The target is coenzyme PQQ synthesis protein D from Thermobaculum terrenum.

Target sequence: MRLGRVLAVTPDAVPTRREGVSAHSLDEDLVLYPDGGDQAFLLNATAARVWQLLDGRTSLLAASTRIADEYGVDPDEALGDVLELAEYLRDAGLILTDGCVRGAEG

Starting minibinder: MSFKPFHIVPRKPDKKIIKLLKKLLKKLGKKPKKIIKSKGVVIEAYEVSDEEYEILLKVLGSSFFASRKGDFYRIIILRREKQ

The two are predicted to dock like this:
């Protein structure tokens, strides 16, 4: 059991969106509302794009590369920003990273 | 494009705050610009000026969803549908 330890989020991680998180597009923004939770999350356009990329088949490095290309930003800055967002999303319980995917372990 | 890199804001939907926010928006003459209903969730989006946003902030604090969209603020009311 891994209570109390936060695993590092690395560029080679391949996160998956947690089951039971509804997503609602509002123009370029996205609202995430976890089932059974009492918080909702408002993501701007760029954060929403990252959320869509975290499909269990895209590494954070690959996602950051796509972000850098799509938005015309420095790839090293994009990687740092994507890693920070992924840590937030993991800590908020919205994505699963290596070793914590519920569907993978039953 | 003048946007923040990644921005994510958590908010706890609160029926009392939503009710007060709707009253204030009505007094400001505002109607929803967009309404989305999906998976038992209703989202209403309003557009307010800087001055109108400051009024909402003064009364409600940071208790509601808001985001800057160029020359206006988008105010978002989020709730689950009653069964």
């Amino acid at each position: 059991m891994r209570l109390g330890r936060v695993l590092a989020v690395t560029p080679d991680a391949v996160p998956t969106r947690r089951e039971g998180v509804s997503a609602h597009s509002l123009d370029e923004d996205l609202v995430l509302y976890p089932d059974g939770g009492d918080q909702a999350f408002l993501l701007n356009a760029t954060a929403a794009r990252v959320w869509q990329l975290l499909d269990g088949r895209t590494s954070l490095l690959a996602a950051s590369t796509r972000i850098a290309d799509e938005y015309g930003v420095d790839p090293d800055e994009a990687l740092g920003d994507v890693l920070e967002l992924a840590e937030y999303l993991r800590d908020a319980g919205l994505i699963l990273t290596d070793g914590c995917v519920r569907g993978a372990e039953g | 494009m003048s946007f923040k890199p990644f921005h994510i804001v958590p908010r706890k939907p609160d029926k009392k705050i939503i009710k007060l926010l709707k009253k204030l928006l009505k007094k400001l003459g505002k109607k929803p610009k967009k309404i989305i209903k999906s998976k038992g969730v209703v989202i209403e989006a309003y557009e307010v000026s800087d001055e109108e946003y400051e009024i909402l902030l003064k009364v409600l604090g940071s208790s509601f969803f808001a985001s800057r969209k160029g020359d206006f603020y988008r105010i978002i009311i989020l709730r689950r549908e009653k069964q």

Every structure and every change in binding described here is computed, not measured.

The first step mutates binder leucine 78 to phenylalanine. On the binder's fifth strand, Leu78 rests against the target's Val31, Tyr33 and Ala40. Does the mutation reduce predicted affinity?

Prediction: Yes, affinity seems to decrease. Phenylalanine reaches the same residues, but binder Arg80 loses its hydrogen bond to the backbone of target Pro34. The larger ring may crowd its surroundings. The starting design remains the incumbent, the best so far.

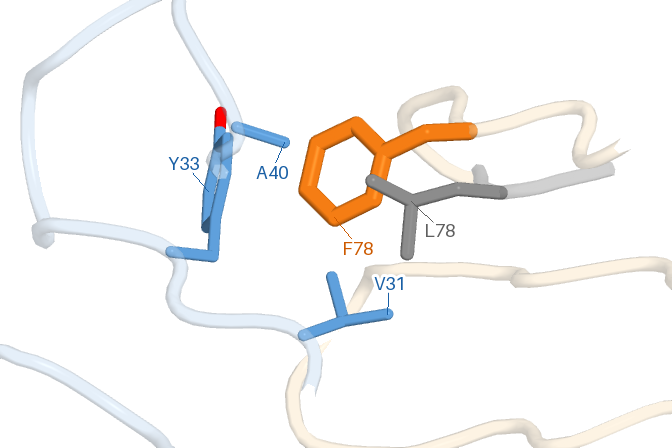
Leucine 78 to phenylalanine beside target Val31, Tyr33 and Ala40, with the old side chain gray, the new one orange and target residues blue. These views use one predicted model apiece and draw its polar contacts as dashes; the discussion ignores those that don't recur across predictions.

Would you expect binder leucine 78 to glutamine, at that same patch, to loosen the modelled hold?

Prediction: Yes, it loosens greatly. The variant cannot be placed reliably on the target, so its contacts are unknown. A polar amide probably suits this greasy patch poorly. Leucine stays.

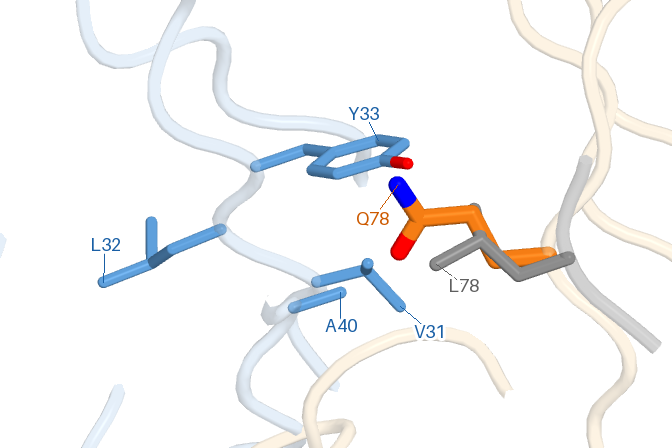
Leucine 78 to glutamine, overlaid on the earlier pose, with target Val31, Leu32, Tyr33 and Ala40.

Binder Val9, on the first strand, forms a backbone-to-backbone hydrogen bond with target Leu42. Does valine 9 to glutamine improve predicted binding?

Prediction: Yes, by a large margin. Glutamine keeps the backbone bond and lays its side chain against Leu42, while binder Pro13 gains contact with target Tyr33. The longer side chain seems to cover surface that valine could not reach. This design becomes the incumbent.

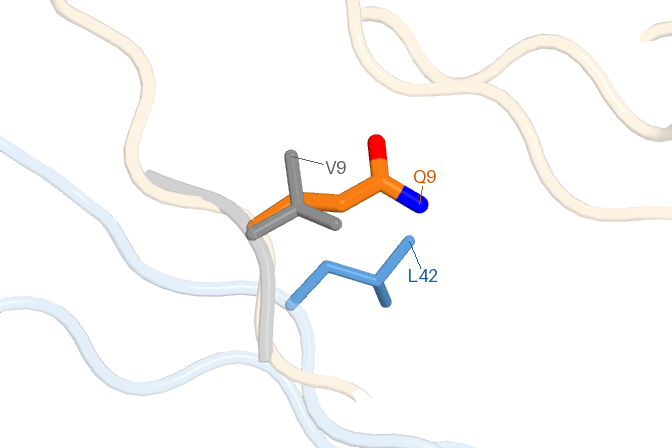
Valine 9 to glutamine beside target Leu42.

Binder Met1, at the start of the chain, has no consistent contact with the target. Suppose methionine 1 to leucine were present: would the model show a poorer binder?

Prediction: No, about as good as before. Leucine only grazes target Tyr71, probably too lightly to matter. The incumbent stands.

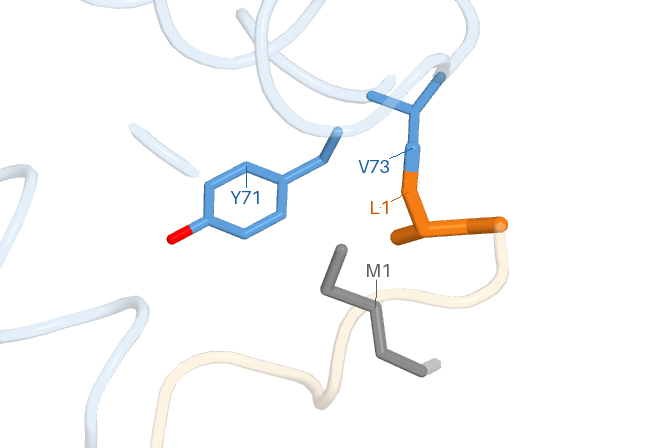
Methionine 1 to leucine near target Tyr71 and Val73, with the old binder overlaid on the new pose.

In the same loop, binder Phe3 lies against the target's Thr46, Tyr71 and Val73. Weaker or stronger in the model: the binder with phenylalanine 3 to tyrosine?

Prediction: Neither. Tyrosine keeps Tyr71 and Val73, trades Thr46 for target Ile67 and hydrogen bonds to target Asp81. The new bond may merely repay the cost of taking polar groups out of water. Phenylalanine stays.

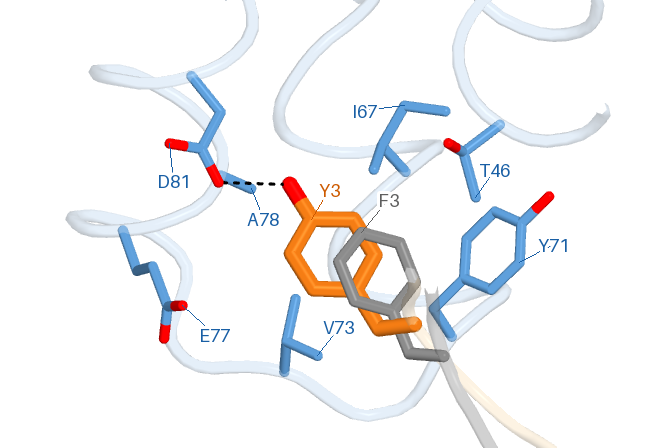
Phenylalanine 3 to tyrosine among target Thr46, Ile67, Tyr71, Val73 and Asp81.

Binder Arg11, on the first strand, pairs its backbone with that of target Ala40. How would you characterise the computed outcome of arginine 11 to valine?

Prediction: Impaired binding. The backbone bond survives, but the side chain of binder Gln9 comes away from target Leu42. Arginine may help position this stretch of strand, so its effect could be indirect. The incumbent keeps it.

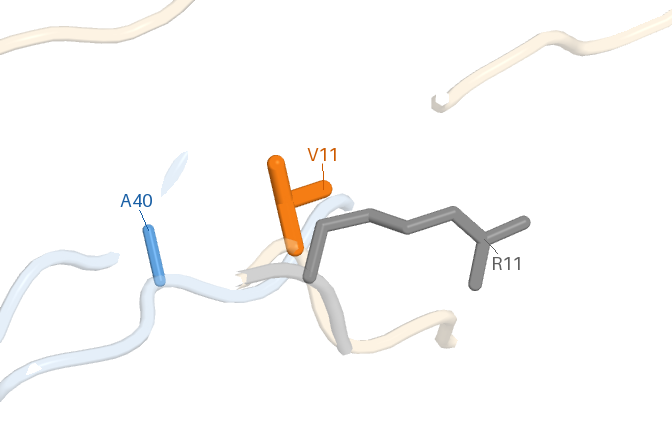
Arginine 11 to valine beside target Ala40.

Binder Arg80, on the fifth strand, leans on target Tyr33 and hydrogen bonds to the backbone of target Pro34. Does arginine 80 to tyrosine reduce predicted affinity?

Prediction: Yes, affinity seems to fall sharply. Tyrosine touches and hydrogen bonds to Tyr33 but misses Pro34. Binder Pro13, Val41 and Leu78 also lose contact with target Tyr33, His24 and Val31, respectively. The rigid ring appears to unsettle the surrounding interface, and the mutation is dropped.

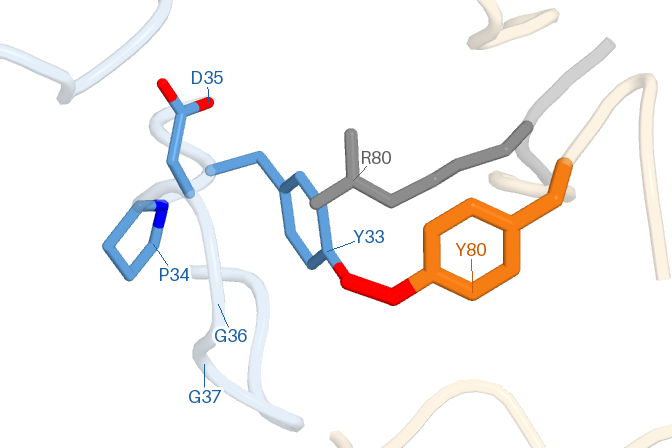
Arginine 80 to tyrosine beside target Tyr33 through Gly37.

Would you expect binder arginine 80 to leucine, facing the same Tyr33 and Pro34, to loosen the modelled hold?

Prediction: Yes, it loosens. Leucine still meets Tyr33, but its side chain cannot hydrogen bond to Pro34, and binder Pro13 parts from Tyr33. Nonpolar contact alone seems insufficient here. Arginine stays.

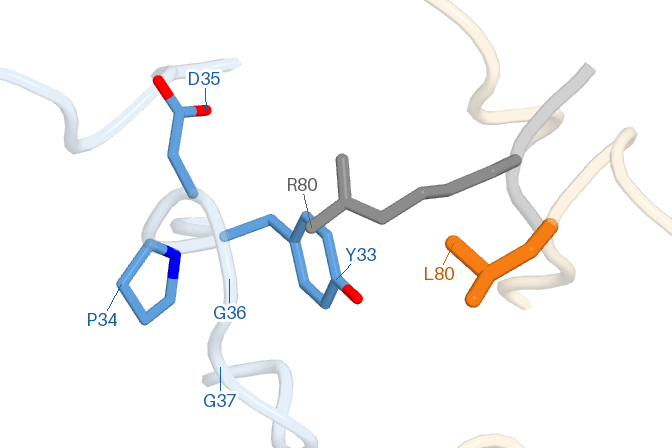
Arginine 80 to leucine beside target Tyr33 through Gly37.

The incumbent's Gln9 meets target Leu42 through both backbone and side chain. Does glutamine 9 to lysine improve predicted binding?

Prediction: No, it makes binding much worse. The backbone bond remains, but the side-chain contact disappears. Length alone is apparently not enough: a neutral amide may settle beside Leu42 where a charged tip prefers water. Glutamine is retained.

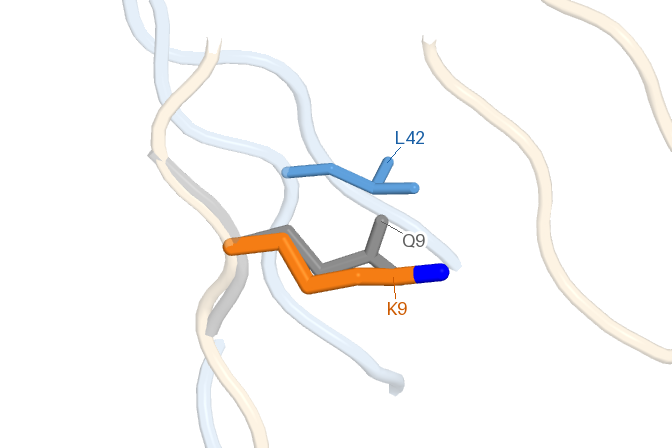
Glutamine 9 to lysine beside target Leu42.

Suppose binder arginine 80 to lysine were present, keeping a positive charge next to target Tyr33 and Pro34. Would the model show a poorer binder?

Prediction: Yes, a poorer one. Lysine touches Tyr33 without bonding to Pro34, and binder Arg74 loses contact with target Leu26. Arginine's reach and broad, hydrogen-donating tip probably matter beyond its charge. The incumbent is unchanged.

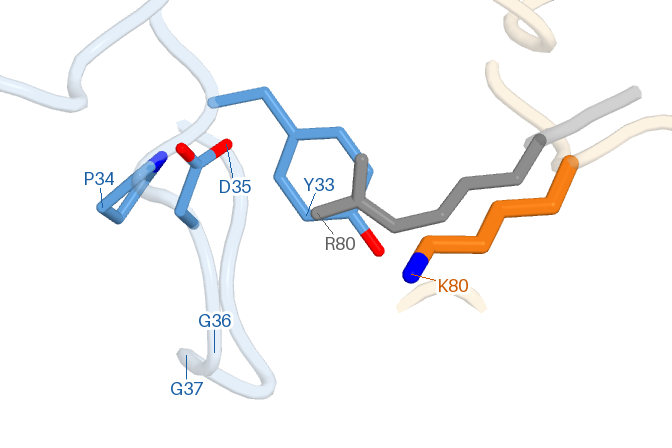
Arginine 80 to lysine beside target Tyr33 through Gly37.

Binder Lys39 sits in a loop against target His24. Weaker or stronger in the model: the binder with lysine 39 to glutamine?

Prediction: Neither. Glutamine keeps His24, adds target Ser22 and hydrogen bonds to the backbone of target Ala23. These extra contacts bring no evident gain, perhaps because water serves those groups just as well. Lysine stays.

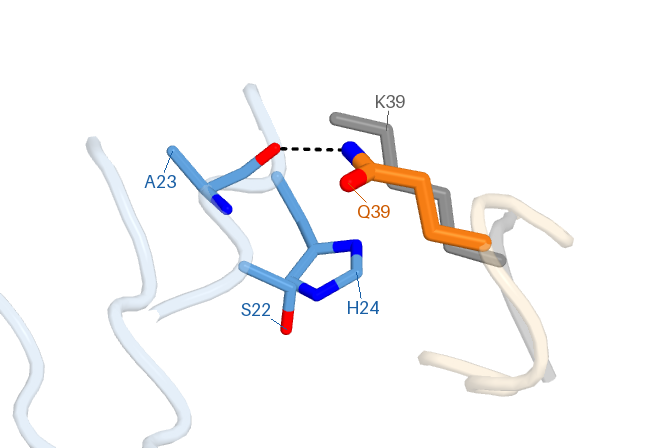
Lysine 39 to glutamine beside target Ser22, Ala23 and His24.

Just past the first strand, binder Lys12 touches the target's Asp38 and Gln39 and forms a salt bridge with Asp38. What is the computed outcome of lysine 12 to glutamine?

Prediction: Severely impaired binding. Glutamine still touches Asp38, but the salt bridge and the Gln39 contact vanish, as does binder Pro13's contact with target Tyr33. The charge pair likely anchors this loop. The incumbent keeps lysine.

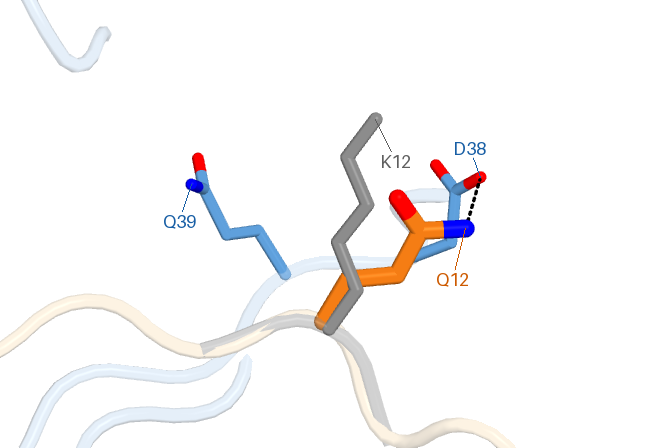
Lysine 12 to glutamine beside target Asp38 and Gln39.

On the third strand, binder Val41 nestles against the target's His24 and Tyr33. Does valine 41 to tryptophan reduce predicted affinity?

Prediction: Yes, affinity seems to decrease. Tryptophan keeps Tyr33 but not His24. Binder Ser38 gains a hydrogen bond to His24, yet binder Arg80 loses both Tyr33 and the backbone of target Pro34. The bulky ring probably displaces the arginine. Valine stays.

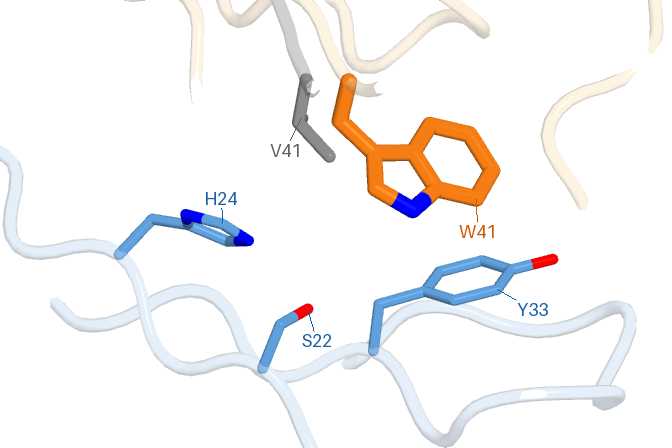
Valine 41 to tryptophan near target Ser22, His24 and Tyr33.

Further along that strand, binder Ile43 contacts the target's His24 and Val31. Would you expect isoleucine 43 to methionine to loosen the modelled hold?

Prediction: No, the hold is essentially unchanged. Methionine covers the same residues, and binder Ser38 picks up a hydrogen bond to His24. Either nonpolar side chain seems to fill the space adequately. The incumbent stands.

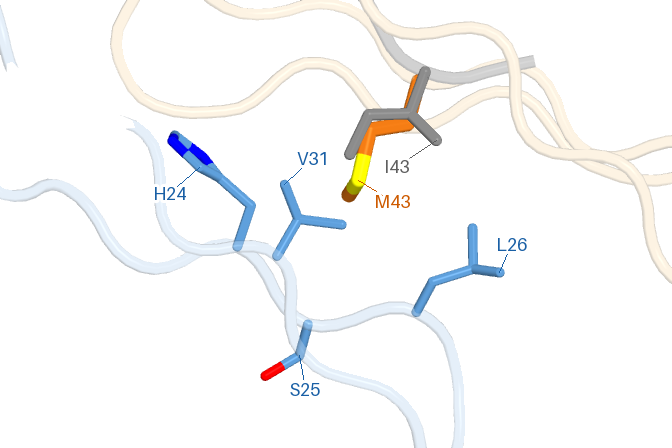
Isoleucine 43 to methionine beside target His24, Ser25, Leu26 and Val31.

Binder Arg11 is bonded to target Ala40 through its backbone. Does arginine 11 to serine improve predicted binding?

Prediction: No, it makes binding far worse. As with valine, the backbone bond persists while binder Gln9 loses its side-chain contact with target Leu42. Serine favors strands less than valine does, which might deepen the loss, though the contacts do not explain the difference. Arginine stays.

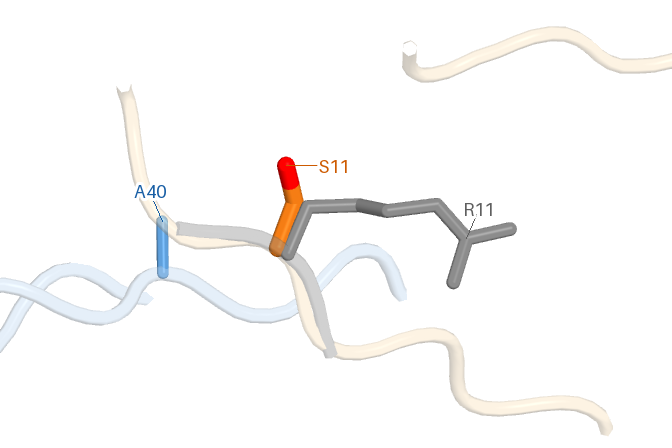
Arginine 11 to serine beside target Ala40.

On the second strand, binder Ser38 only brushes target His24. Suppose serine 38 to histidine were present: would the model show a poorer binder?

Prediction: No, about as good as before. The new histidine rests against His24 and hydrogen bonds to it. Like the additions at binder position 39, these contacts may be too exposed to contribute much. The mutation is not kept.

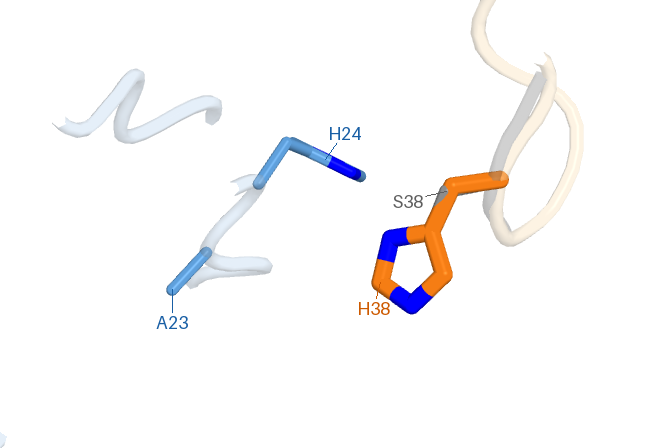
Serine 38 to histidine beside target Ala23 and His24.

Binder Arg80 still engages target Tyr33 and the Pro34 backbone. Weaker or stronger in the model: the binder with arginine 80 to glutamine?

Prediction: Weaker. Glutamine hydrogen bonds to Tyr33 but neither lies against it nor bonds to Pro34. Tyrosine, leucine, lysine and glutamine all miss that backbone bond, which suggests it is an important part of arginine's contribution. Arginine stays.

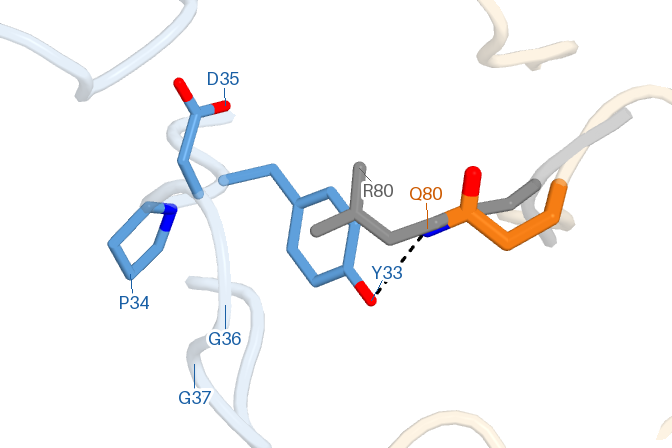
Arginine 80 to glutamine beside target Tyr33 through Gly37.

Also on the fifth strand, binder Arg74 touches target Leu26 and forms a salt bridge with target Asp27. How would you characterise the computed outcome of arginine 74 to tyrosine?

Prediction: Roughly unchanged binding. Tyrosine gives up Leu26 and replaces the salt bridge with a hydrogen bond to Asp27, while binder Ile8 gains contact with target Leu85. The gains may offset the losses, and binder Lys34 may cover for the missing charge, since it also pairs with Asp27 in the starting design. The incumbent stands.

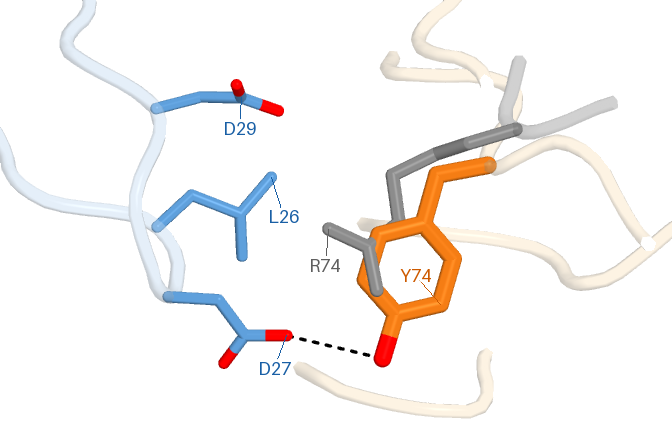
Arginine 74 to tyrosine beside target Leu26, Asp27 and Asp29.

Within the first strand, binder Pro10 rests on target Phe41. Does proline 10 to arginine reduce predicted affinity?

Prediction: No, affinity seems to increase. Arginine keeps Phe41 and reaches target Gln39. Binder Ile8 gains target Leu85, and binder Arg80 adds a hydrogen bond to the backbone of target Gly37. Removing proline's constraint may let the strand settle, and the longer side chain may help too. This design becomes the incumbent.

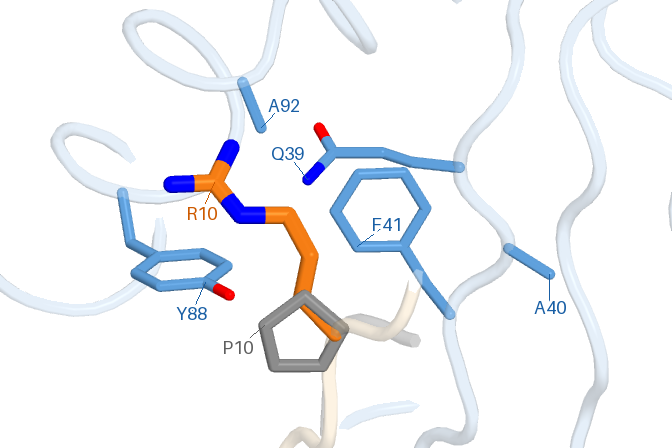
Proline 10 to arginine among target Gln39, Ala40, Phe41, Tyr88 and Ala92.

The best design overall carries valine 9 to glutamine and proline 10 to arginine. It is predicted to bind far better than the start, with a confidently modelled interface.

Final sequence: MSFKPFHIQRRKPDKKIIKLLKKLLKKLGKKPKKIIKSKGVVIEAYEVSDEEYEILLKVLGSSFFASRKGDFYRIIILRREKQ

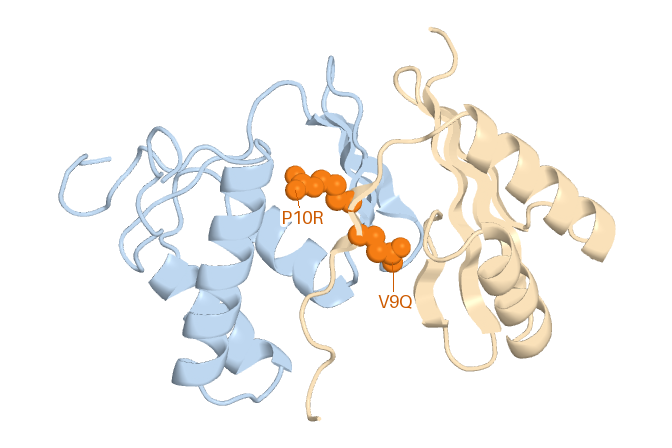
The final complex, with the target pale blue, the binder pale orange and the side chains at binder positions 9 and 10 as orange spheres.

The predictions favor a binder that runs a strand alongside the target, with binder positions 7, 9 and 11 bonding to the backbones of target Asn44, Leu42 and Ala40. They favor neutral glutamine at 9, arginine over proline at 10, arginine over shorter residues at 11, and a positive charge at 12 facing target Asp38.

On one side of this strand, binder Phe6 and Ile8 supply nonpolar contact with the target's helices, including Val50, Leu85 and Tyr88, though neither was varied. An aromatic ring at binder position 3 lies against target Tyr71. On the other side, the predictions favor modest nonpolar side chains at binder positions 41, 43 and 78, over target His24, Val31 and Tyr33, and arginine at 80 to reach the backbone of target Pro34.

They disfavor large rings at binder positions 41, 78 and 80, glutamine at 12 or 78, and lysine at 9. Extra contacts at positions 1, 3, 38 and 39 bring no predicted gain, so a new contact is best judged together with what happens to its neighbors.